Student: The target is a DUF1963 domain-containing protein from Actinomycetes: MSEDGLEVEWTPPSEYRIEIGTEPLDRPARNSVGGWPYFDDGQEWPRCFCGERMALFFQLDLPEDIEFFGGEHLSVFHCAHHNEASDPVTADGRLVPRFWEAPQPPFPGSFWRVLLQRDPGIPEAEPEPAVRALPLTLRPAKDTYFKVGGTASWVQYPEYYRCACGAELAFVCQVPENWAFGVSPGAPVQPYSIRDDAYLLFLGNEVYLLACPQRCDPAAVFPVNQN

The starting binder is a nanobody: EVQLVESGGGVVQPGGSLRLSCAASGFTISKYMMYWYRQAAGIERELIAAIFRSGDTSYVDSVKGRFTISRDNSENTMYLQMNSLRAEDTGLYYCATDITSPTGIKRSYWGQGTLVTVSS

Computed backbone of the complex, before any changes:
Amino acid sequence: MSEDGLEVEWTPPSEYRIEIGTEPLDRPARNSVGGWPYFDDGQEWPRCFCGERMALFFQLDLPEDIEFFGGEHLSVFHCAHHNEASDPVTADGRLVPRFWEAPQPPFPGSFWRVLLQRDPGIPEAEPEPAVRALPLTLRPAKDTYFKVGGTASWVQYPEYYRCACGAELAFVCQVPENWAFGVSPGAPVQPYSIRDDAYLLFLGNEVYLLACPQRCDPAAVFPVNQN
Amino acid sequence: EVQLVESGGGVVQPGGSLRLSCAASGFTISKYMMYWYRQAAGIERELIAAIFRSGDTSYVDSVKGRFTISRDNSENTMYLQMNSLRAEDTGLYYCATDITSPTGIKRSYWGQGTLVTVSS
Repeated sequence: MSEDGLEVEWTPPSEYRIEIGTEPLDRPARNSVGGWPYFDDGQEWPRCFCGERMALFFQLDLPEDIEFFGGEHLSVFHCAHHNEASDPVTADGRLVPRFWEAPQPPFPGSFWRVLLQRDPGIPEAEPEPAVRALPLTLRPAKDTYFKVGGTASWVQYPEYYRCACGAELAFVCQVPENWAFGVSPGAPVQPYSIRDDAYLLFLGNEVYLLACPQRCDPAAVFPVNQN
Repeated sequence: EVQLVESGGGVVQPGGSLRLSCAASGFTISKYMMYWYRQAAGIERELIAAIFRSGDTSYVDSVKGRFTISRDNSENTMYLQMNSLRAEDTGLYYCATDITSPTGIKRSYWGQGTLVTVSS
């Protein structure tokens, strides 16, 4: 029998539901809402253009079987004050170089830093002060909206972006619309929020984190918003 | 094809009330997050209220407790109920939404605005 008909079987990408616990953390955890961020050497706590530290919303270790990014540490920072939706700036069909470093035109209403780091080993000494630290676990799942891996569950039509290097960005993580991140008493009020006791990520839009599979920079992750 | 038309603006004394409407056509409002913006003379346009697909709402601090955003899905219309109006609420009020096309192009759609004047 001829071997020229050999096919590679398609296997669905691994997908994991994000589950948030209810018991506050009192020590560092690598998978957490809020908590103590883990940074590679030389990575500083991200700051907004307004001078404030960005809030750590969540962080996690990506399971090893996730395509391109398995084994990496994902952390999501967003300015609590400049919390509007992101707006892509492209040139020649690509996101501009270092698209994470400048406020989006024409009105700087949103500023974020999403990191994929290879091997951060030591947590910061002090935790995120505003977002309440809670445990985060990953469980294999399908057809879910708070997740890592698999494919984006687009609420509108799919959106596609290319890194400045030319590679098409690949899906990493999705946060569902209106996901409320509980805050500590006395945390600064976010300008646009449905609650006094919680922060929303990107105005509460559905968020899709897309990253460059060529790993151009730990910060080469673009947060697509839909609603 | 997509169209947003605001109405209900007018002149009112401080402490008064107005209800703004945003009639939508070319899309179904319950499938999208919808916004109210306002613009006072010489000031940049500001987001003041949003309603999510779930029906949950969000407000800027300056209008919390005074303004209520809502929608009637059967009329494909969004509303802004404005109570306890103040002089600083004077401005053009716009409704808006963002829609991603089948080809993956995201666009912002805006109405032409309705004027609210609060004067004594």

Where does it sit?

Tutor: Mostly on target loops. Numbering each chain sequentially, the binder's CDR2 meets target Glu177, Asn178 and a hydrophobic patch around Ile194 and Leu203. CDR1 and CDR3 cover target Gln156 to Glu159 and the chain's end at Asn227, while the framework rests on target Tyr192. All structures and outcomes here are predictions, and real binding may differ.

Student: Does K106E weaken the interaction?

Tutor: Yes, it is predicted to weaken it greatly, so the parent, our best design so far, stays. In CDR3, Lys106 forms a salt bridge with target Glu159 and a hydrogen bond to the backbone of target Asn225. The candidate cannot be placed reliably, perhaps because acid now faces acid.

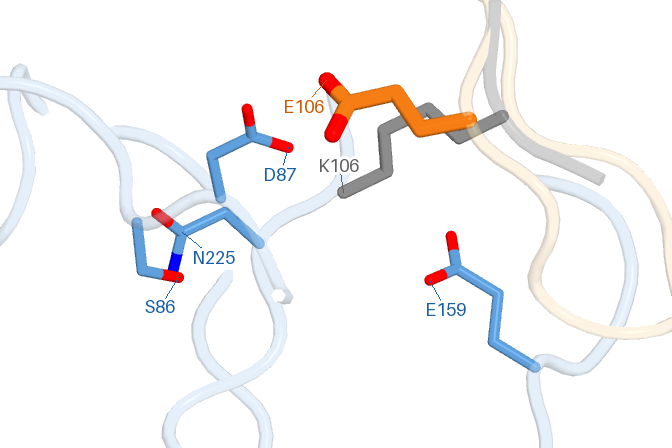
K106E overlaid on the parent's pose, with the old side chain gray, the new one orange, and target Asp87, Glu159 and Asn225 blue. Dashes in these pictures mark polar contacts in a single prediction; only those that persist from model to model count as bonds in the text.

Student: Would swapping the parent for Y32H+D98N+T100W improve our hit?

Tutor: Yes, a predicted improvement, and it becomes the parent. Trp100 keeps threonine's hydrogen bond to target Glu159, and its broad ring reaches target Gln226 and Asn227. His32 has less contact with target Gln156 than tyrosine, while Asn98, like aspartate, only grazes Asn227. Binder Lys31 gains a backbone hydrogen bond to Gln156, although Lys106 loses its salt bridge. Tryptophan may drive the gain, but no mutation is isolated.

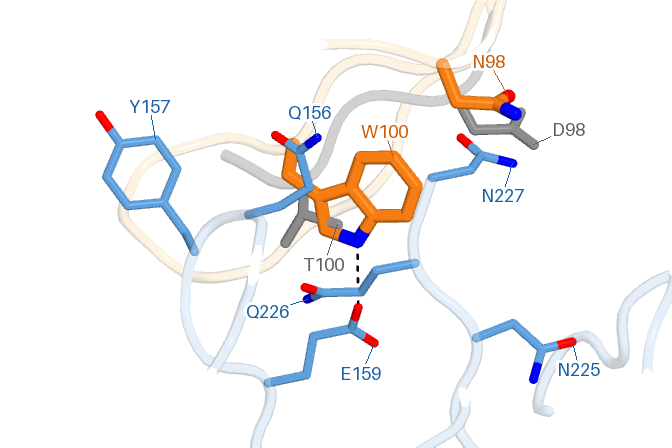
T100W+D98N beside target Gln156, Glu159, Gln226 and Asn227.

Student: Would P102R bind any differently?

Tutor: No, essentially no differently in the prediction, so we keep proline. Both side chains lie against target Tyr157, suggesting that this CDR3 contact tolerates quite different chemistry.

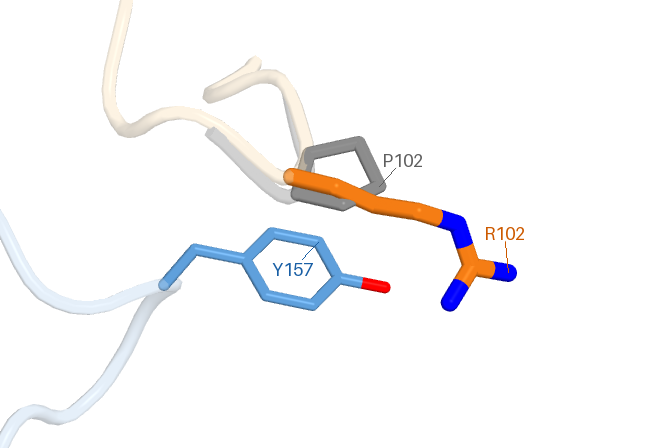
P102R beside target Tyr157.

Student: Is binding diminished with S54Y+W100I?

Tutor: Yes, predicted binding is greatly diminished. In the parent, Ser54 makes a backbone hydrogen bond to target Glu177, and Trp100 spans target Gln156 and Asn227. The candidate has no dependable pose. Tyrosine may crowd CDR2, or isoleucine may cover too little of tryptophan's surface.

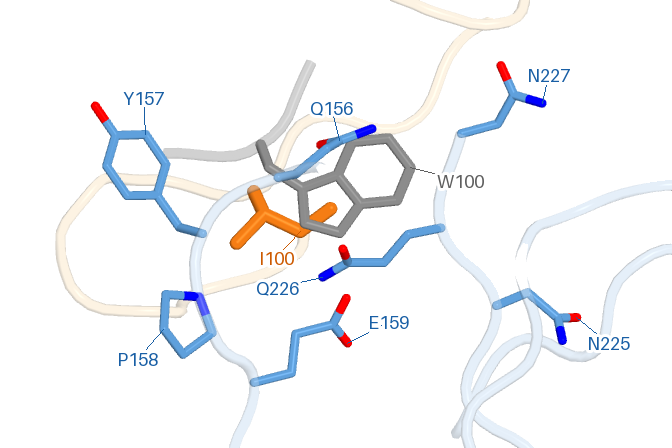
W100I near target Gln156, Glu159, Gln226 and Asn227.

Student: Is R53Q an upgrade?

Tutor: No, a large predicted downgrade. Arg53 in CDR2 forms salt bridges with target Glu177 and Glu206 and leans on target Val155. Glutamine is shorter and neutral, and no convincing complex emerges. This single mutation suggests that the acidic pair needs a long, positive partner.

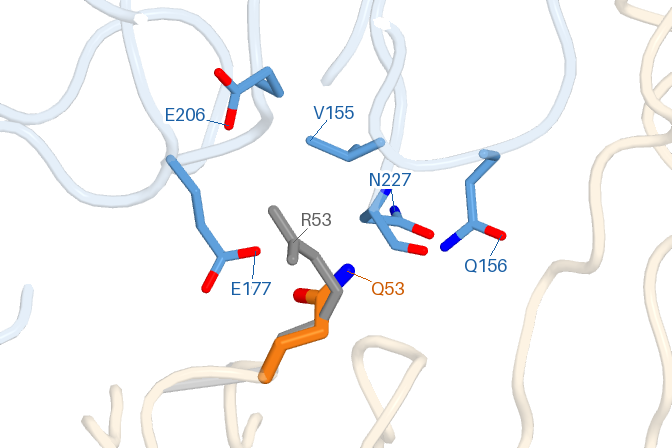
R53Q overlaid on the parent's pose, near target Val155, Glu177 and Glu206.

Student: How does S58I fare against the parent?

Tutor: It fares better in the prediction and is carried forward. Ser58 in CDR2 contacts target Ile194, whereas isoleucine also reaches target Ser193 and Leu203. A larger nonpolar side chain plausibly buries this hydrophobic patch better. Binder Ser54 also gains a hydrogen bond to target Asn178.

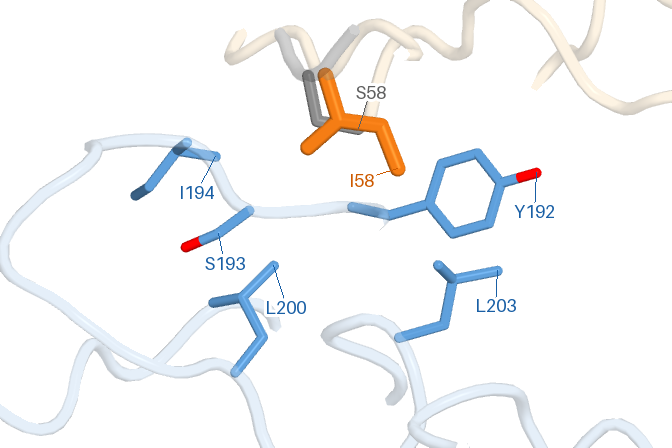
S58I among target Tyr192, Ser193, Ile194 and Leu203.

Student: Does S54D+N98D+P102E weaken the interaction?

Tutor: Yes, the modelled interaction weakens, and the parent stays. Asp54 gives up serine's hydrogen bond to target Asn178 and puts negative charge beside target Glu177. Binder position 98 still grazes target Asn227, and 102 still meets target Tyr157. Repulsion at 54 is a likely contributor, though all three mutations add acid to an already acidic interface.

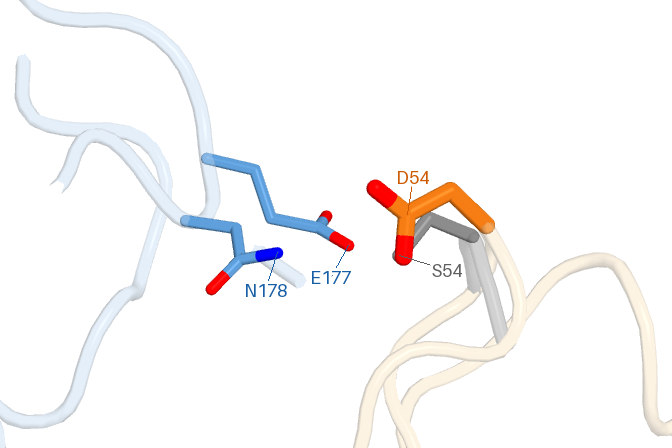
S54D beside target Glu177 and Asn178.

Student: Would switching to Y35Q+R53Y improve our hit?

Tutor: No, a major predicted setback, with no trustworthy pose. The candidate removes both Tyr35, which hydrogen-bonds to target Asn227, and the arginine that pairs with target Glu177 and Glu206. Given R53Q, losing that charge could be enough.

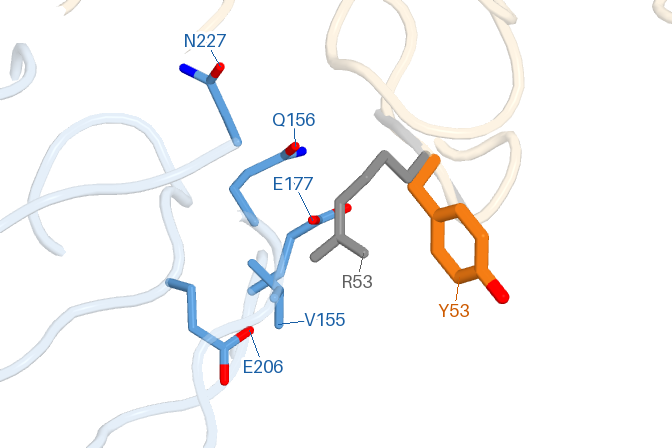
R53Y overlaid on the parent's pose, near target Val155, Glu177 and Glu206.

Student: Would S54H+N98S bind differently from the parent?

Tutor: Yes, it is expected to bind more weakly. His54 loses serine's hydrogen bond to target Asn178 and only brushes target Glu177, while Ser98 loses asparagine's light contact with target Asn227. Binder Arg53 also slips off target Val155. Position 54 may prefer something small, but the two effects cannot be separated.

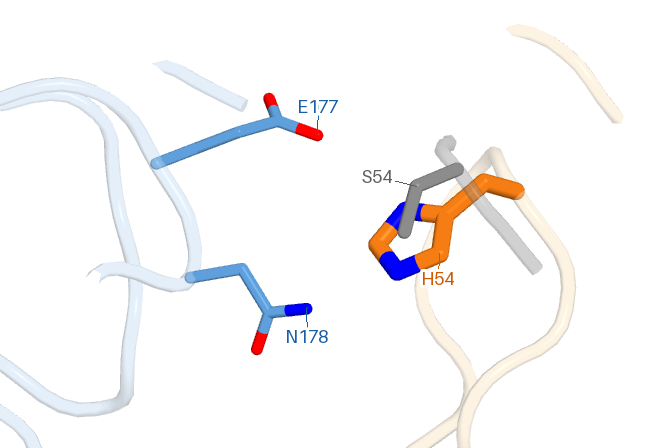
S54H beside target Glu177 and Asn178.

Student: Is binding diminished with R53T+S54F?

Tutor: Yes, sharply diminished by prediction, and the binder's placement becomes uncertain. Threonine cannot replace arginine's salt bridges to target Glu177 and Glu206, and phenylalanine's ring cannot replace serine's hydrogen bond to target Asn178. Both seem poorly matched to this polar corner.

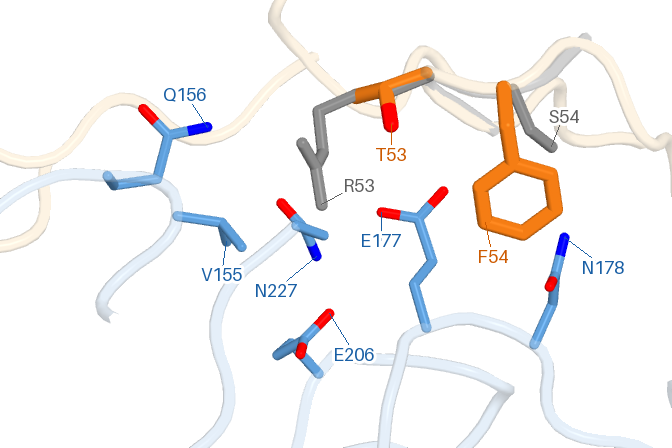
R53T+S54F overlaid on the parent's pose, near target Glu177, Asn178 and Glu206.

Student: Is T57M an upgrade?

Tutor: No, more of a predicted sidegrade, so threonine stays. Thr57 in CDR2 only skims target Ile194, and methionine finds no lasting contact, so its extra hydrophobic surface apparently goes unused.

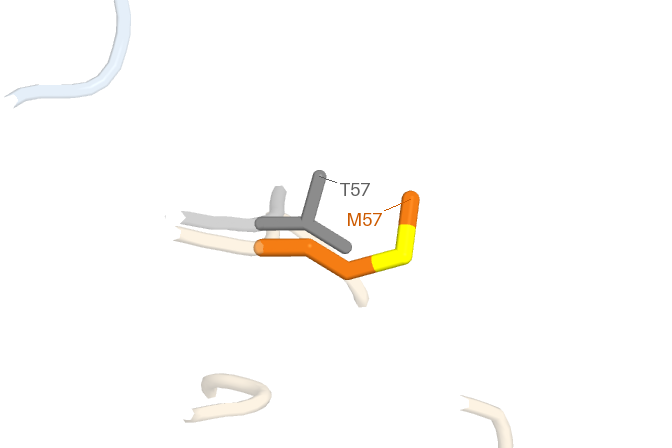
T57M, with no target residue close enough to be drawn.

Student: How does M33R+Y35G fare?

Tutor: It is predicted to fare better and becomes the parent. In CDR1, Met33 lies against target Leu203 and Asn227. Arg33 keeps the Asn227 contact and adds a hydrogen bond between their backbones. Gly35 loses tyrosine's hydrogen bond to Asn227, but binder Asn98 gains one. Removing the ring may let the target's end settle differently, though neither mutation is tested alone. Binder Ser54 loses its bond to target Asn178, so that bond appears dispensable.

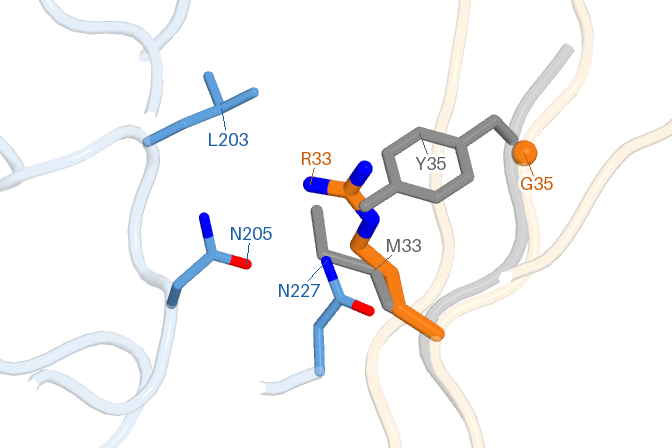
M33R+Y35G near target Leu203, Asn205 and Asn227.

Student: Does T57L+Y59P+S101G weaken the interaction?

Tutor: Yes, the computed interaction is far weaker, so the parent stays. All three positions touch the target only lightly, before and after, but binder Ile58 loses contact with target Leu203. Proline may distort the neighbouring backbone, and glycine may loosen CDR3. The contacts alone do not explain so large a drop.

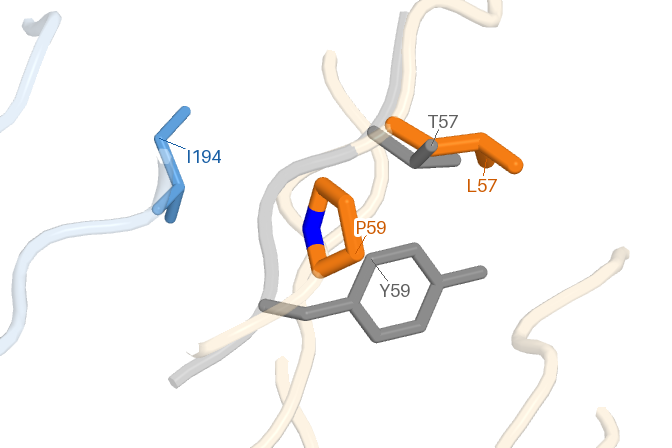
Y59P+T57L near target Ile194, with the parent overlaid on the new pose.

Student: Would replacing the parent with R53Y+W100Y+T103I improve our hit?

Tutor: No, a severe predicted setback, without a credible pose. Tyrosine again removes the charge facing target Glu177 and Glu206. A smaller ring also replaces Trp100, which covers target Gln156, Tyr157, Glu159, Gln226 and Asn227, while the parent's Thr103 merely brushes target Pro158. Losing arginine could suffice, so this says little about the other mutations.

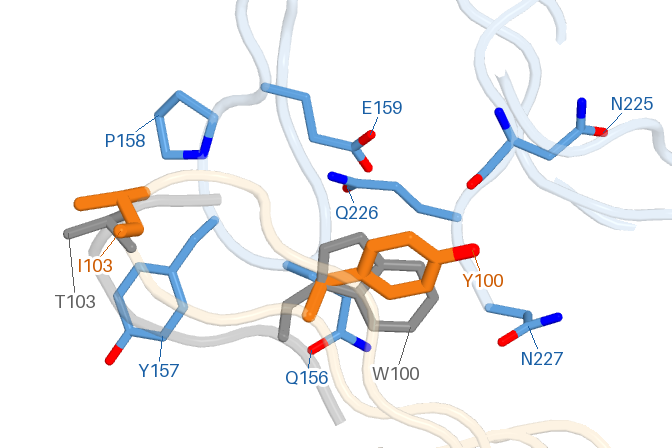
W100Y+T103I overlaid on the parent's pose, near target Gln156, Pro158, Glu159 and Asn227.

Student: Would F52L+G104L bind any differently?

Tutor: Yes, far more weakly in the prediction. Phe52 in CDR2 presses against target Glu177, Asn178 and Gly204, whereas leucine makes only glancing contacts. Leu104 in CDR3 loses glycine's faint contact with target Tyr157 to Glu159. The binder shifts, and its Lys31 and Asp56 lose their hydrogen bonds to target Gln156 and Asn178, respectively. The flat ring may seat CDR2, or glycine may permit a turn that CDR3 needs.

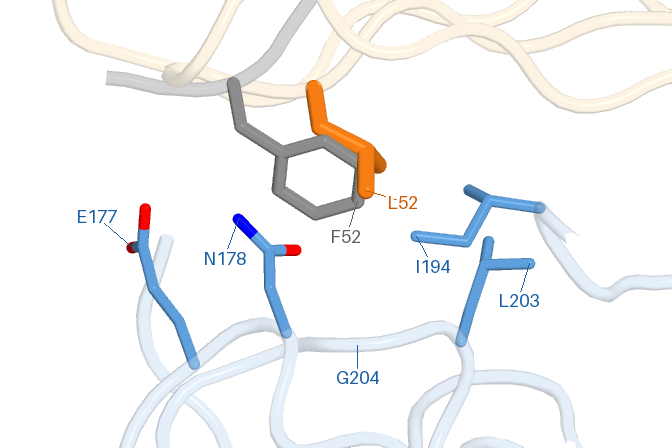
F52L near target Asn178, Ile194, Leu203 and Gly204.

Student: Which design is best overall?

Tutor: The one carrying Y32H+M33R+Y35G+S58I+D98N+T100W. It is predicted to bind far better than the start, with a confidently modelled interface: EVQLVESGGGVVQPGGSLRLSCAASGFTISKHRMGWYRQAAGIERELIAAIFRSGDTIYVDSVKGRFTISRDNSENTMYLQMNSLRAEDTGLYYCATNIWSPTGIKRSYWGQGTLVTVSS

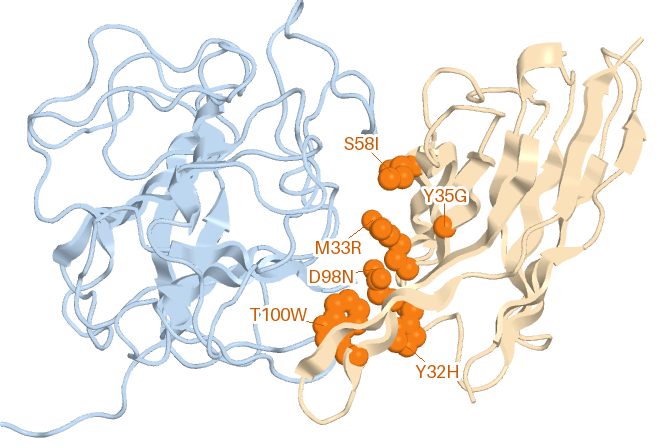
The final complex, with the target pale blue, the binder pale orange and side chains that differ from the start as orange spheres.

Student: What does this target want from a binder?

Tutor: The predictions favor positive charge facing its acids: Arg53 at target Glu177 and Glu206, and Lys106, which ends up paired with target Asp87. They also favor a hydrophobic side chain such as Ile58 against target Tyr192, Ile194 and Leu203. Those preferences rest on single mutations.

Combined mutations suggest keeping aromatic Phe52 and Trp100, a small neutral residue at binder position 54, and Arg33 with Gly35 and Asn98 near target Asn227. Framework Leu47 and Val60 on target Tyr192, and Lys64 at target Asp196, complete the interface but are untested.

Binder positions 57 and 102 tolerate the single mutations tried. The predictions argue against replacing Arg53 or adding acids beside the target's own and, less certainly, against bulk at binder positions 54 and 104 or proline at 59.